# Side-chain changes in a minibinder against a DUF5655 domain-containing protein

A glycine set within a helix was the most distinctive residue of the binding site, leaving a gap among larger polar side chains beside a β-strand. The site belonged to a DUF5655 domain-containing protein from a Lentisphaerota bacterium, and the binder was a 67-residue minibinder. All structures and outcomes described here were computed, and none was verified by experiment.

Target sequence: MTVSNWKMRYINGSARSHKTRAEQEEADFVAFIADVIRPAYSEIGRELSQKGRTVTIHETRAACAISVMSDKTLEITFRIMSLSMPTGTVPNIEVKMHERKGLKVQTRTFPLRGTSEERRTIADTQQEDIVECFFKHYNDAIENLK

Starting binder: MIDEFIRDAFGLEDDERAEFLEQLAKNGRFQAIFEMENPDGTTTLIEISARIDPDDDDFTIKFKALN

A model of the two together, with the target as the first chain:
Amino acid sequence: MTVSNWKMRYINGSARSHKTRAEQEEADFVAFIADVIRPAYSEIGRELSQKGRTVTIHETRAACAISVMSDKTLEITFRIMSLSMPTGTVPNIEVKMHERKGLKVQTRTFPLRGTSEERRTIADTQQEDIVECFFKHYNDAIENLK
Amino acid sequence: MIDEFIRDAFGLEDDERAEFLEQLAKNGRFQAIFEMENPDGTTTLIEISARIDPDDDDFTIKFKALN
Repeated sequence: MTVSNWKMRYINGSARSHKTRAEQEEADFVAFIADVIRPAYSEIGRELSQKGRTVTIHETRAACAISVMSDKTLEITFRIMSLSMPTGTVPNIEVKMHERKGLKVQTRTFPLRGTSEERRTIADTQQEDIVECFFKHYNDAIENLK
Repeated sequence: MIDEFIRDAFGLEDDERAEFLEQLAKNGRFQAIFEMENPDGTTTLIEISARIDPDDDDFTIKFKALN
């Protein structure tokens, strides 16, 4: 067994005779992290590190966050989490940034795509959607620090 | 997929990736330095490190420019 599969097999190795909806949704989100979020964050990490930033990606079973630092200043933390809705699992983002230079960071929650009323599921979410959403918020974060 | 993530991030060949994964599994961490070309033709040295948190099913990758 390769190292690439050890977390996924552990997470997906559940009581298969009684798998609940919550367990199925957790497994679906873990796959979303692996197949969609990781490639998106890798692209962001490479691009911003070439521009002198330190980029850190933190992954757990239920969330994946990317944080960007410049000269020991946190510019942004962008965390994607699952939100269970009647229509399915939707990606929900938590954005941490300074709202103005000199102020402490504040955390706000946004849908990745769509509005609060018309959220798109993880099944409809592509790598490019994550990259676009990240840089939209990152541009705001940089502007706030000017 | 940690394997695919690292391949995408580092561009490693199959045998390099296998050694990376072996060291990550054995030591809980891996570190390598890559030379990346900037749009203006200059190069940037990027340190890429990965760590598995043994206490919490957590995984961390860090990208850091060295120059």

At the start, the binder's third strand paired with the target strand at Val55, Ile57 and Glu59. Its first helix and other strands met the target helix between Ala34 and Gln50. Each trial changed binder residues in the incumbent, the best design up to that point.

## Trial 1: methionine in place of Phe63

Computed binding held level, and the starting design remained the incumbent. The binder's phenylalanine had rested against target Gly45, Val55 and Ile57. The slimmer methionine kept the Gly45 contact and the backbone hydrogen bond to Val55, which apparently sufficed in this setting.

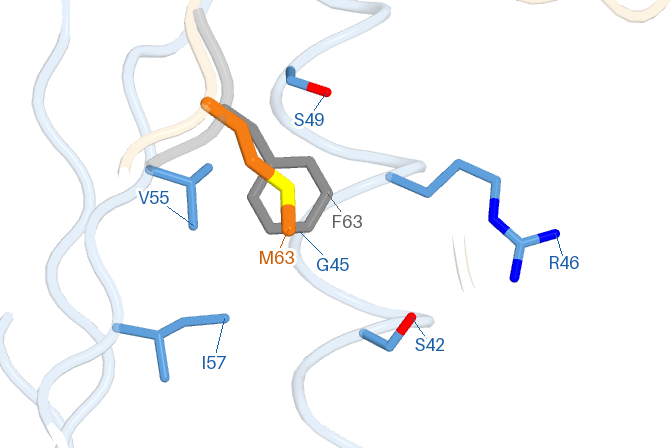
Methionine in place of binder Phe63 near target Gly45, Val55 and Ile57, with the old side chain gray, the new one orange and target residues blue. The close-ups each come from a single predicted structure, whose polar contacts are dashed; the discussion ignores those that don't recur across predictions.

## Trial 2: proline in place of Glu37

The score did not separate this variant from the incumbent, which stayed. Both residues hydrogen-bonded to target Gln50 through their backbone, so the acidic side chain seemed dispensable.

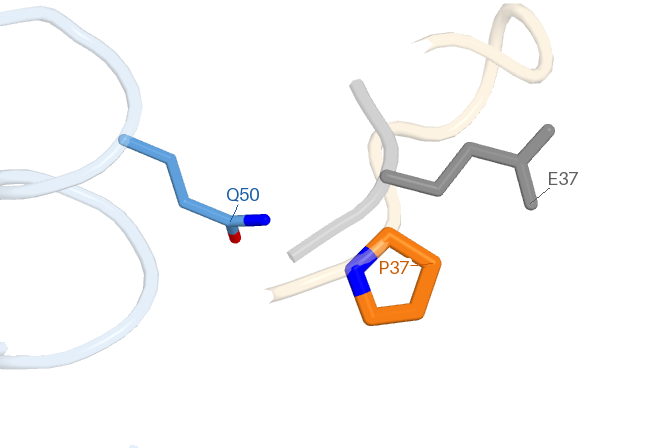
Proline in place of binder Glu37, with target Gln50.

## Trial 3: arginine in place of Glu4, alanine in place of Leu21, proline in place of Glu37

This design was predicted to bind better and became the incumbent. Binder Glu4 had lain near target Asp35, and arginine removed that like-charge pairing without yet forming a steady contact. Position 21 made no steady contact with either side chain, and proline, neutral alone, kept the bond to target Gln50. Relief of repulsion was a plausible cause, although the arginine and alanine were never separated.

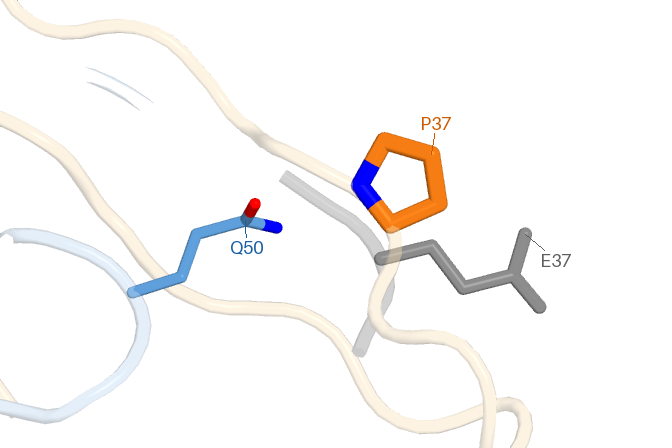
Proline in place of binder Glu37, beside target Gln50.

## Trial 4: valine in place of Ile46, methionine in place of Lys62

Computed binding was essentially unchanged, and neither change was kept. The shorter valine only grazed target Ser49, whereas isoleucine had lain against both Ser49 and Gln50. Methionine leaned on target Thr54 as lysine had, suggesting that this contact needed no charge.

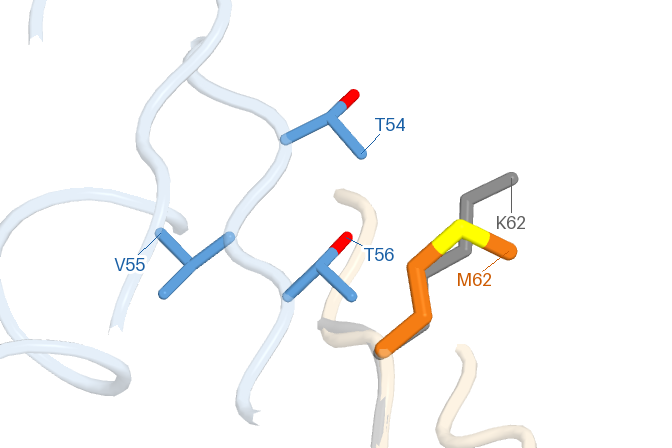
Methionine in place of binder Lys62, with target Thr54, Val55 and Thr56.

## Trial 5: lysine in place of Ile61

Computed binding fell steeply, and the change was discarded. Binder Ile61 had paired with target Ile57 through the backbone, while the variant had no reliable bound position. A backbone bond alone did not explain such sensitivity, but the charge may have disturbed hydrophobic packing that supported the strand.

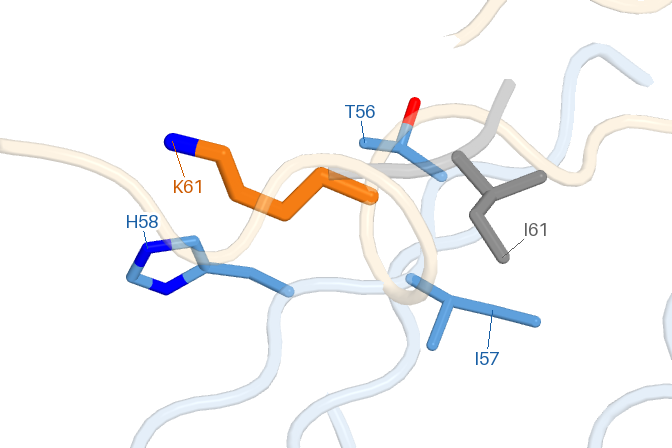
Lysine in place of binder Ile61, laid onto the earlier design's pose, with target Thr56, Ile57 and His58.

## Trial 6: proline in place of Met1, histidine in place of Phe63

The pair was inferior by the score and was dropped. The variant could not be placed confidently on the target. In the incumbent, Met1 had no steady contact, while Phe63 covered target Gly45 and Val55. Polar histidine may have suited that nonpolar patch poorly, though proline could also have contributed.

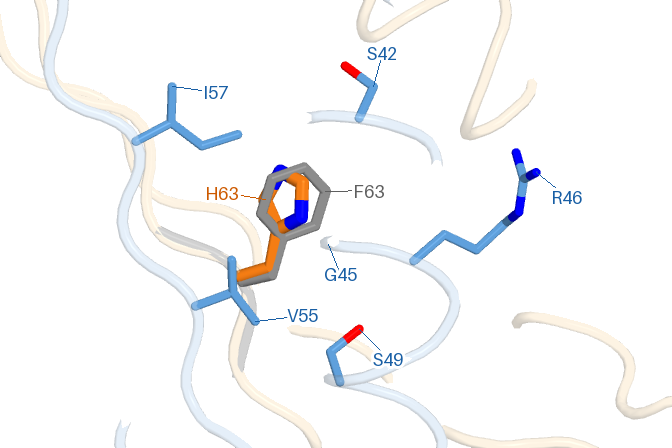
Histidine in place of binder Phe63, near target Gly45, Val55 and Ile57.

## Trial 7: threonine in place of Ile46, threonine in place of Asp58, phenylalanine in place of Ile61

The incumbent stood, as this variant was predicted to bind worse. Its placement was uncertain, and no single change could be blamed. All three affected interface residues: Ile46 had met target Ser49 and Gln50, Asp58 had hydrogen-bonded to target His58 and touched Thr60, and Ile61 had paired with target Ile57.

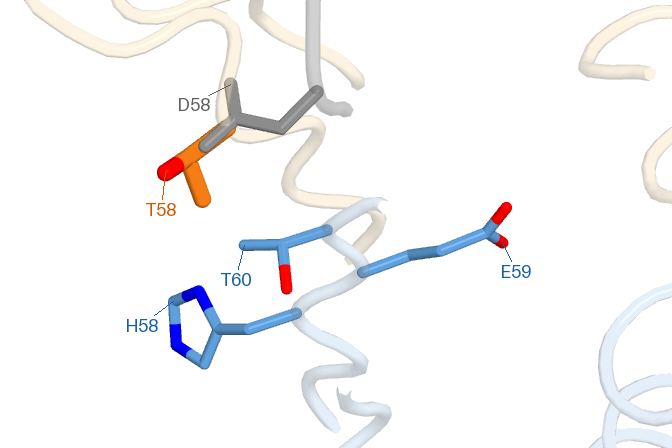
Threonine in place of binder Asp58, with target His58, Glu59 and Thr60.

## Trial 8: serine in place of Met1, lysine in place of Phe59, methionine in place of Phe63

Computed binding barely moved, so the incumbent was retained. Serine brushed target Arg38, and lysine kept the backbone pairing with target Glu59 while adding packing against it. Methionine gave up packing on target Val55, and binder Asp58 lost its hold on target His58. Gains and losses may have cancelled.

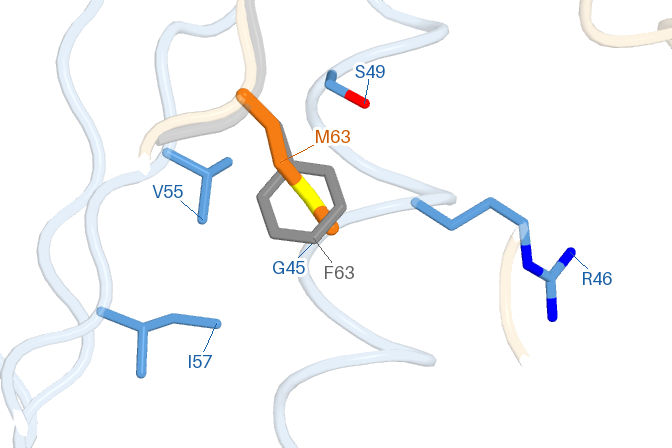
Methionine in place of binder Phe63, with target Gly45, Arg46, Ser49, Val55 and Ile57.

## Trial 9: tyrosine in place of Phe5, serine in place of Ile46

Computed binding went down, and both changes were set aside. No dependable complex emerged. Binder Phe5 had lain against target Arg38, Ser42 and Ile57, and Ile46 against target Ser49 and Gln50, so both changes added polarity at packing positions.

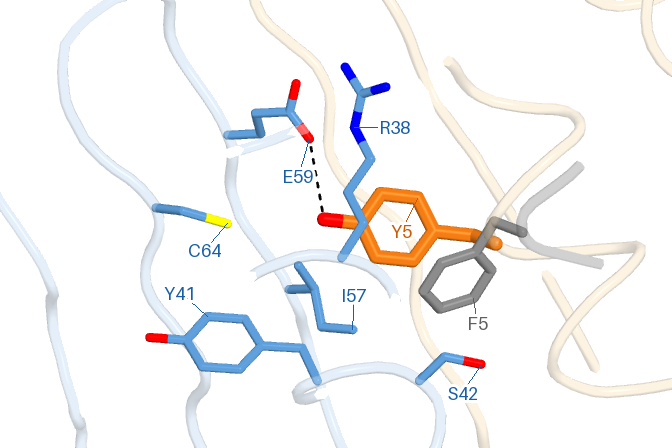
Tyrosine in place of binder Phe5, near target Arg38, Ser42, Ile57 and Glu59.

## Trial 10: tyrosine in place of Phe5

Alone, tyrosine tied with the incumbent by the score and was not adopted. It stayed against target Arg38 and traded packing on Ser42 and Ile57 for a hydrogen bond to Glu59. Its tolerance implicated the binder's Ser46, alone or in combination, in the preceding loss.

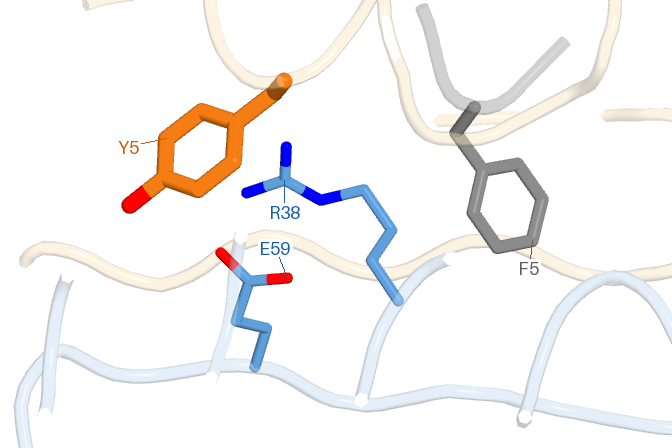
Tyrosine in place of binder Phe5, with the old binder laid onto the new pose, beside target Arg38 and Glu59.

## Trial 11: alanine in place of Leu24, glutamate in place of Asp57, tryptophan in place of Lys62

The variant was predicted to bind far worse and was rejected. Its position on the target was unresolved. Binder Leu24 had made no steady contact, Asp57 had skimmed target Arg61, and Lys62 had rested on target Thr54. Tryptophan may have crowded the paired strands, or alanine weakened the binder's fold, but the contacts did not identify a cause.

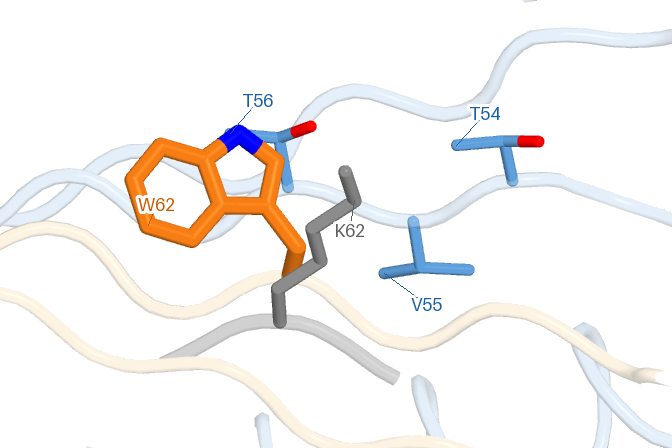
Tryptophan in place of binder Lys62, with target Thr54, Val55 and Thr56.

## Trial 12: phenylalanine in place of Ala9, lysine in place of Phe59

Computed binding went up, giving a new incumbent. Alanine had scarcely reached target Ser42 and Arg46, whereas phenylalanine settled against Arg38, Ser42 and Ile57 and formed a backbone hydrogen bond to Arg46. Lysine kept the pairing with target Glu59 and packed against it, but lay near the like-charged Arg38. Binder Asp58 again lost target His58. The ring's filling of underused space was the likelier benefit, though it was not tested alone.

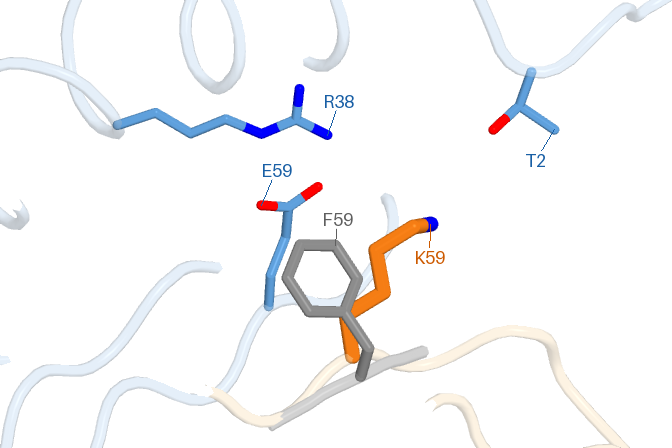
Lysine in place of binder Phe59, with target Thr2, Arg38 and Glu59.

## Trial 13: tyrosine in place of Phe9, valine in place of Leu12

Superior by the score, this design became the incumbent. Tyrosine preserved the phenylalanine's contacts and added a hydrogen bond to target Glu59, whose carboxylate suited a hydroxyl donor. That bond offered a reasonable explanation, although an indirect effect of position 12, which had no steady target contact before or after, remained possible.

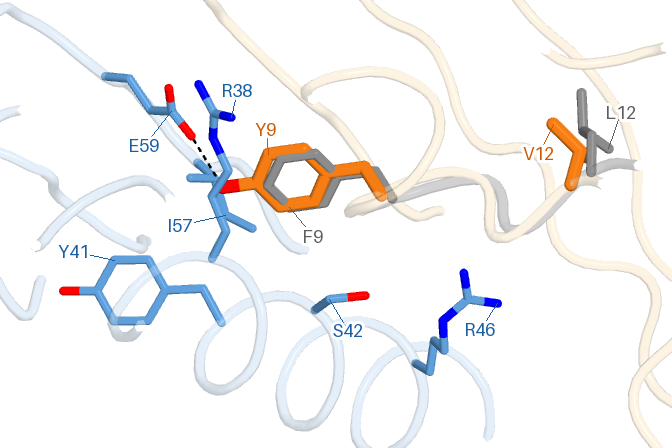
Tyrosine in place of binder Phe9 and valine in place of Leu12, with target Arg38, Tyr41, Ser42, Arg46, Ile57 and Glu59.

## Trial 14: methionine in place of Phe63

In this background, methionine was predicted to bind worse, and phenylalanine stayed. Methionine retained target Gly45, Arg46 and the backbone bond to Val55 but lost Ile57, while binder Asp58 slipped off target His58. Losing Ile57 had been harmless in the first trial, so the ring's value apparently depended on its surroundings, which now included binder Tyr9.

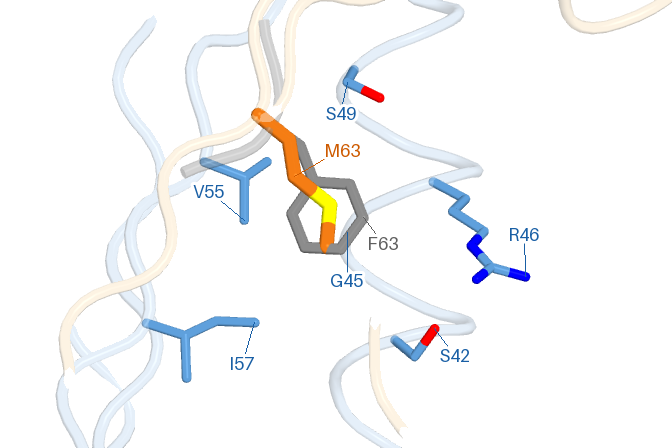
Methionine in place of binder Phe63, near target Gly45, Arg46, Val55 and Ile57.

## Trial 15: glutamine in place of Asp8

Computed binding rose, and glutamine was carried forward. Aspartate had formed a salt bridge with target Arg38. The longer, neutral amide hydrogen-bonded to Arg38 and also reached the backbone of target Ala34, while the backbone bond to Ser42 persisted. Binder Arg4 now packed on target Asp35, and binder Phe10 gained a backbone bond to target Arg46. A better-seated helix may have outweighed the lost salt bridge.

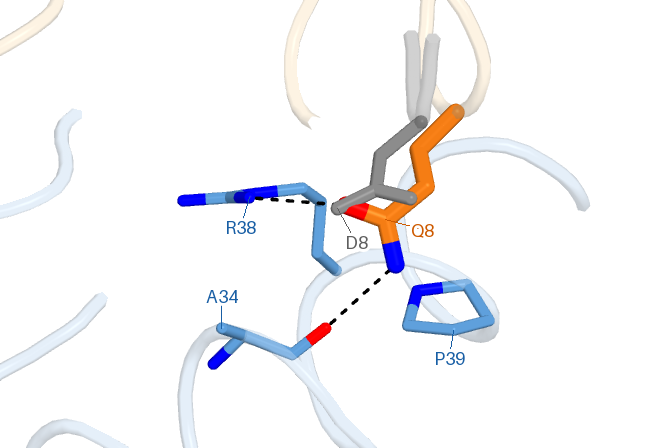
Glutamine in place of binder Asp8, with target Ala34, Arg38 and Pro39.

## Trial 16: valine in place of Ile6

Valine was superior by the score and entered the incumbent. Neither side chain touched the target steadily, so the contacts left the gain unexplained.

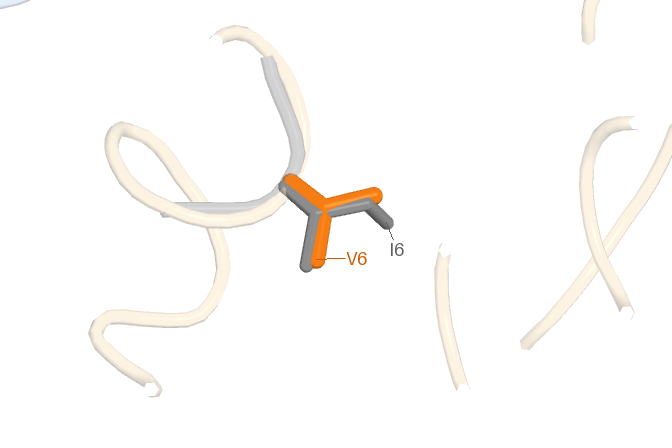
Valine in place of binder Ile6, with no target residue close enough to be drawn.

## Trial 17: phenylalanine in place of Tyr9, valine in place of Ile46, methionine in place of Phe63

Computed binding dropped sharply, and the incumbent stood. Position 9 lost its hydrogen bond to target Glu59, and both it and binder Phe10 lost their backbone bonds to target Arg46. Valine only brushed target Ser49 and Gln50, and methionine again lost target Ile57. The cost probably accumulated across these weakened contacts.

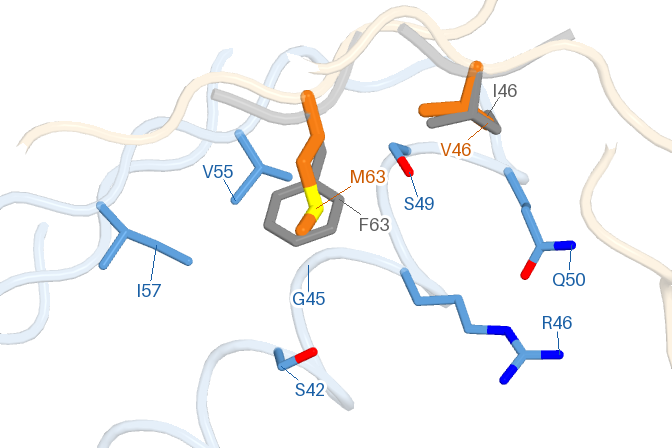
Methionine in place of binder Phe63 and valine in place of Ile46, near target Gly45, Arg46, Ser49, Gln50 and Ile57.

## The final design

The design from trial 16 was the best overall and was predicted to bind far better than the start. It carried Arg4, Val6, Gln8, Tyr9, Val12, Ala21, Pro37 and Lys59. In its confidently modelled interface, Arg4 formed a salt bridge with target Asp35.

Final binder: MIDRFVRQYFGVEDDERAEFAEQLAKNGRFQAIFEMPNPDGTTTLIEISARIDPDDDDKTIKFKALN

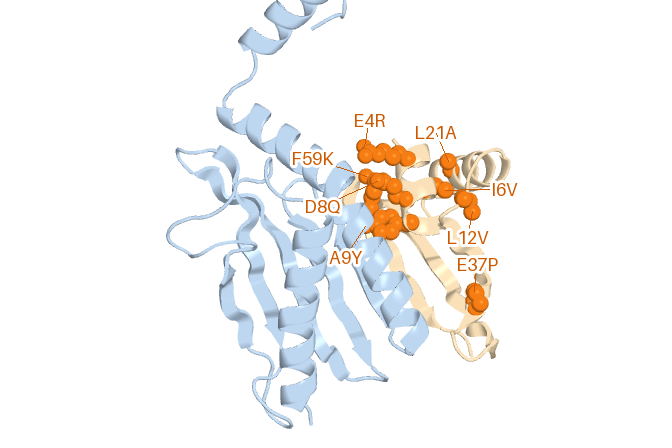
The final complex, with the target pale blue, the binder pale orange and side chains that differ from the start as orange spheres.

## What the target wants from a binder

The predictions favored a binder strand paired with target Val55, Ile57 and Glu59, with isoleucine at binder position 61 and phenylalanine at 63 covering target Gly45. On the binder's first helix, they favored arginine at 4 opposite target Asp35, glutamine at 8 reaching Ala34 and Arg38, and an aromatic ring at 5 against Arg38. Tyrosine at 9 combined packing on target Arg38, Ser42 and Ile57 with a hydrogen bond to Glu59. Against target Ser49 and Gln50, binder position 46 was best left hydrophobic, preferably isoleucine.

The clearest changes to avoid were lysine at binder position 61 and, once the helix was optimized, methionine at 63. Evidence from combined changes also argued, less firmly, against an acid at 4, small polar residues at 46, histidine at 63 and tryptophan at 62.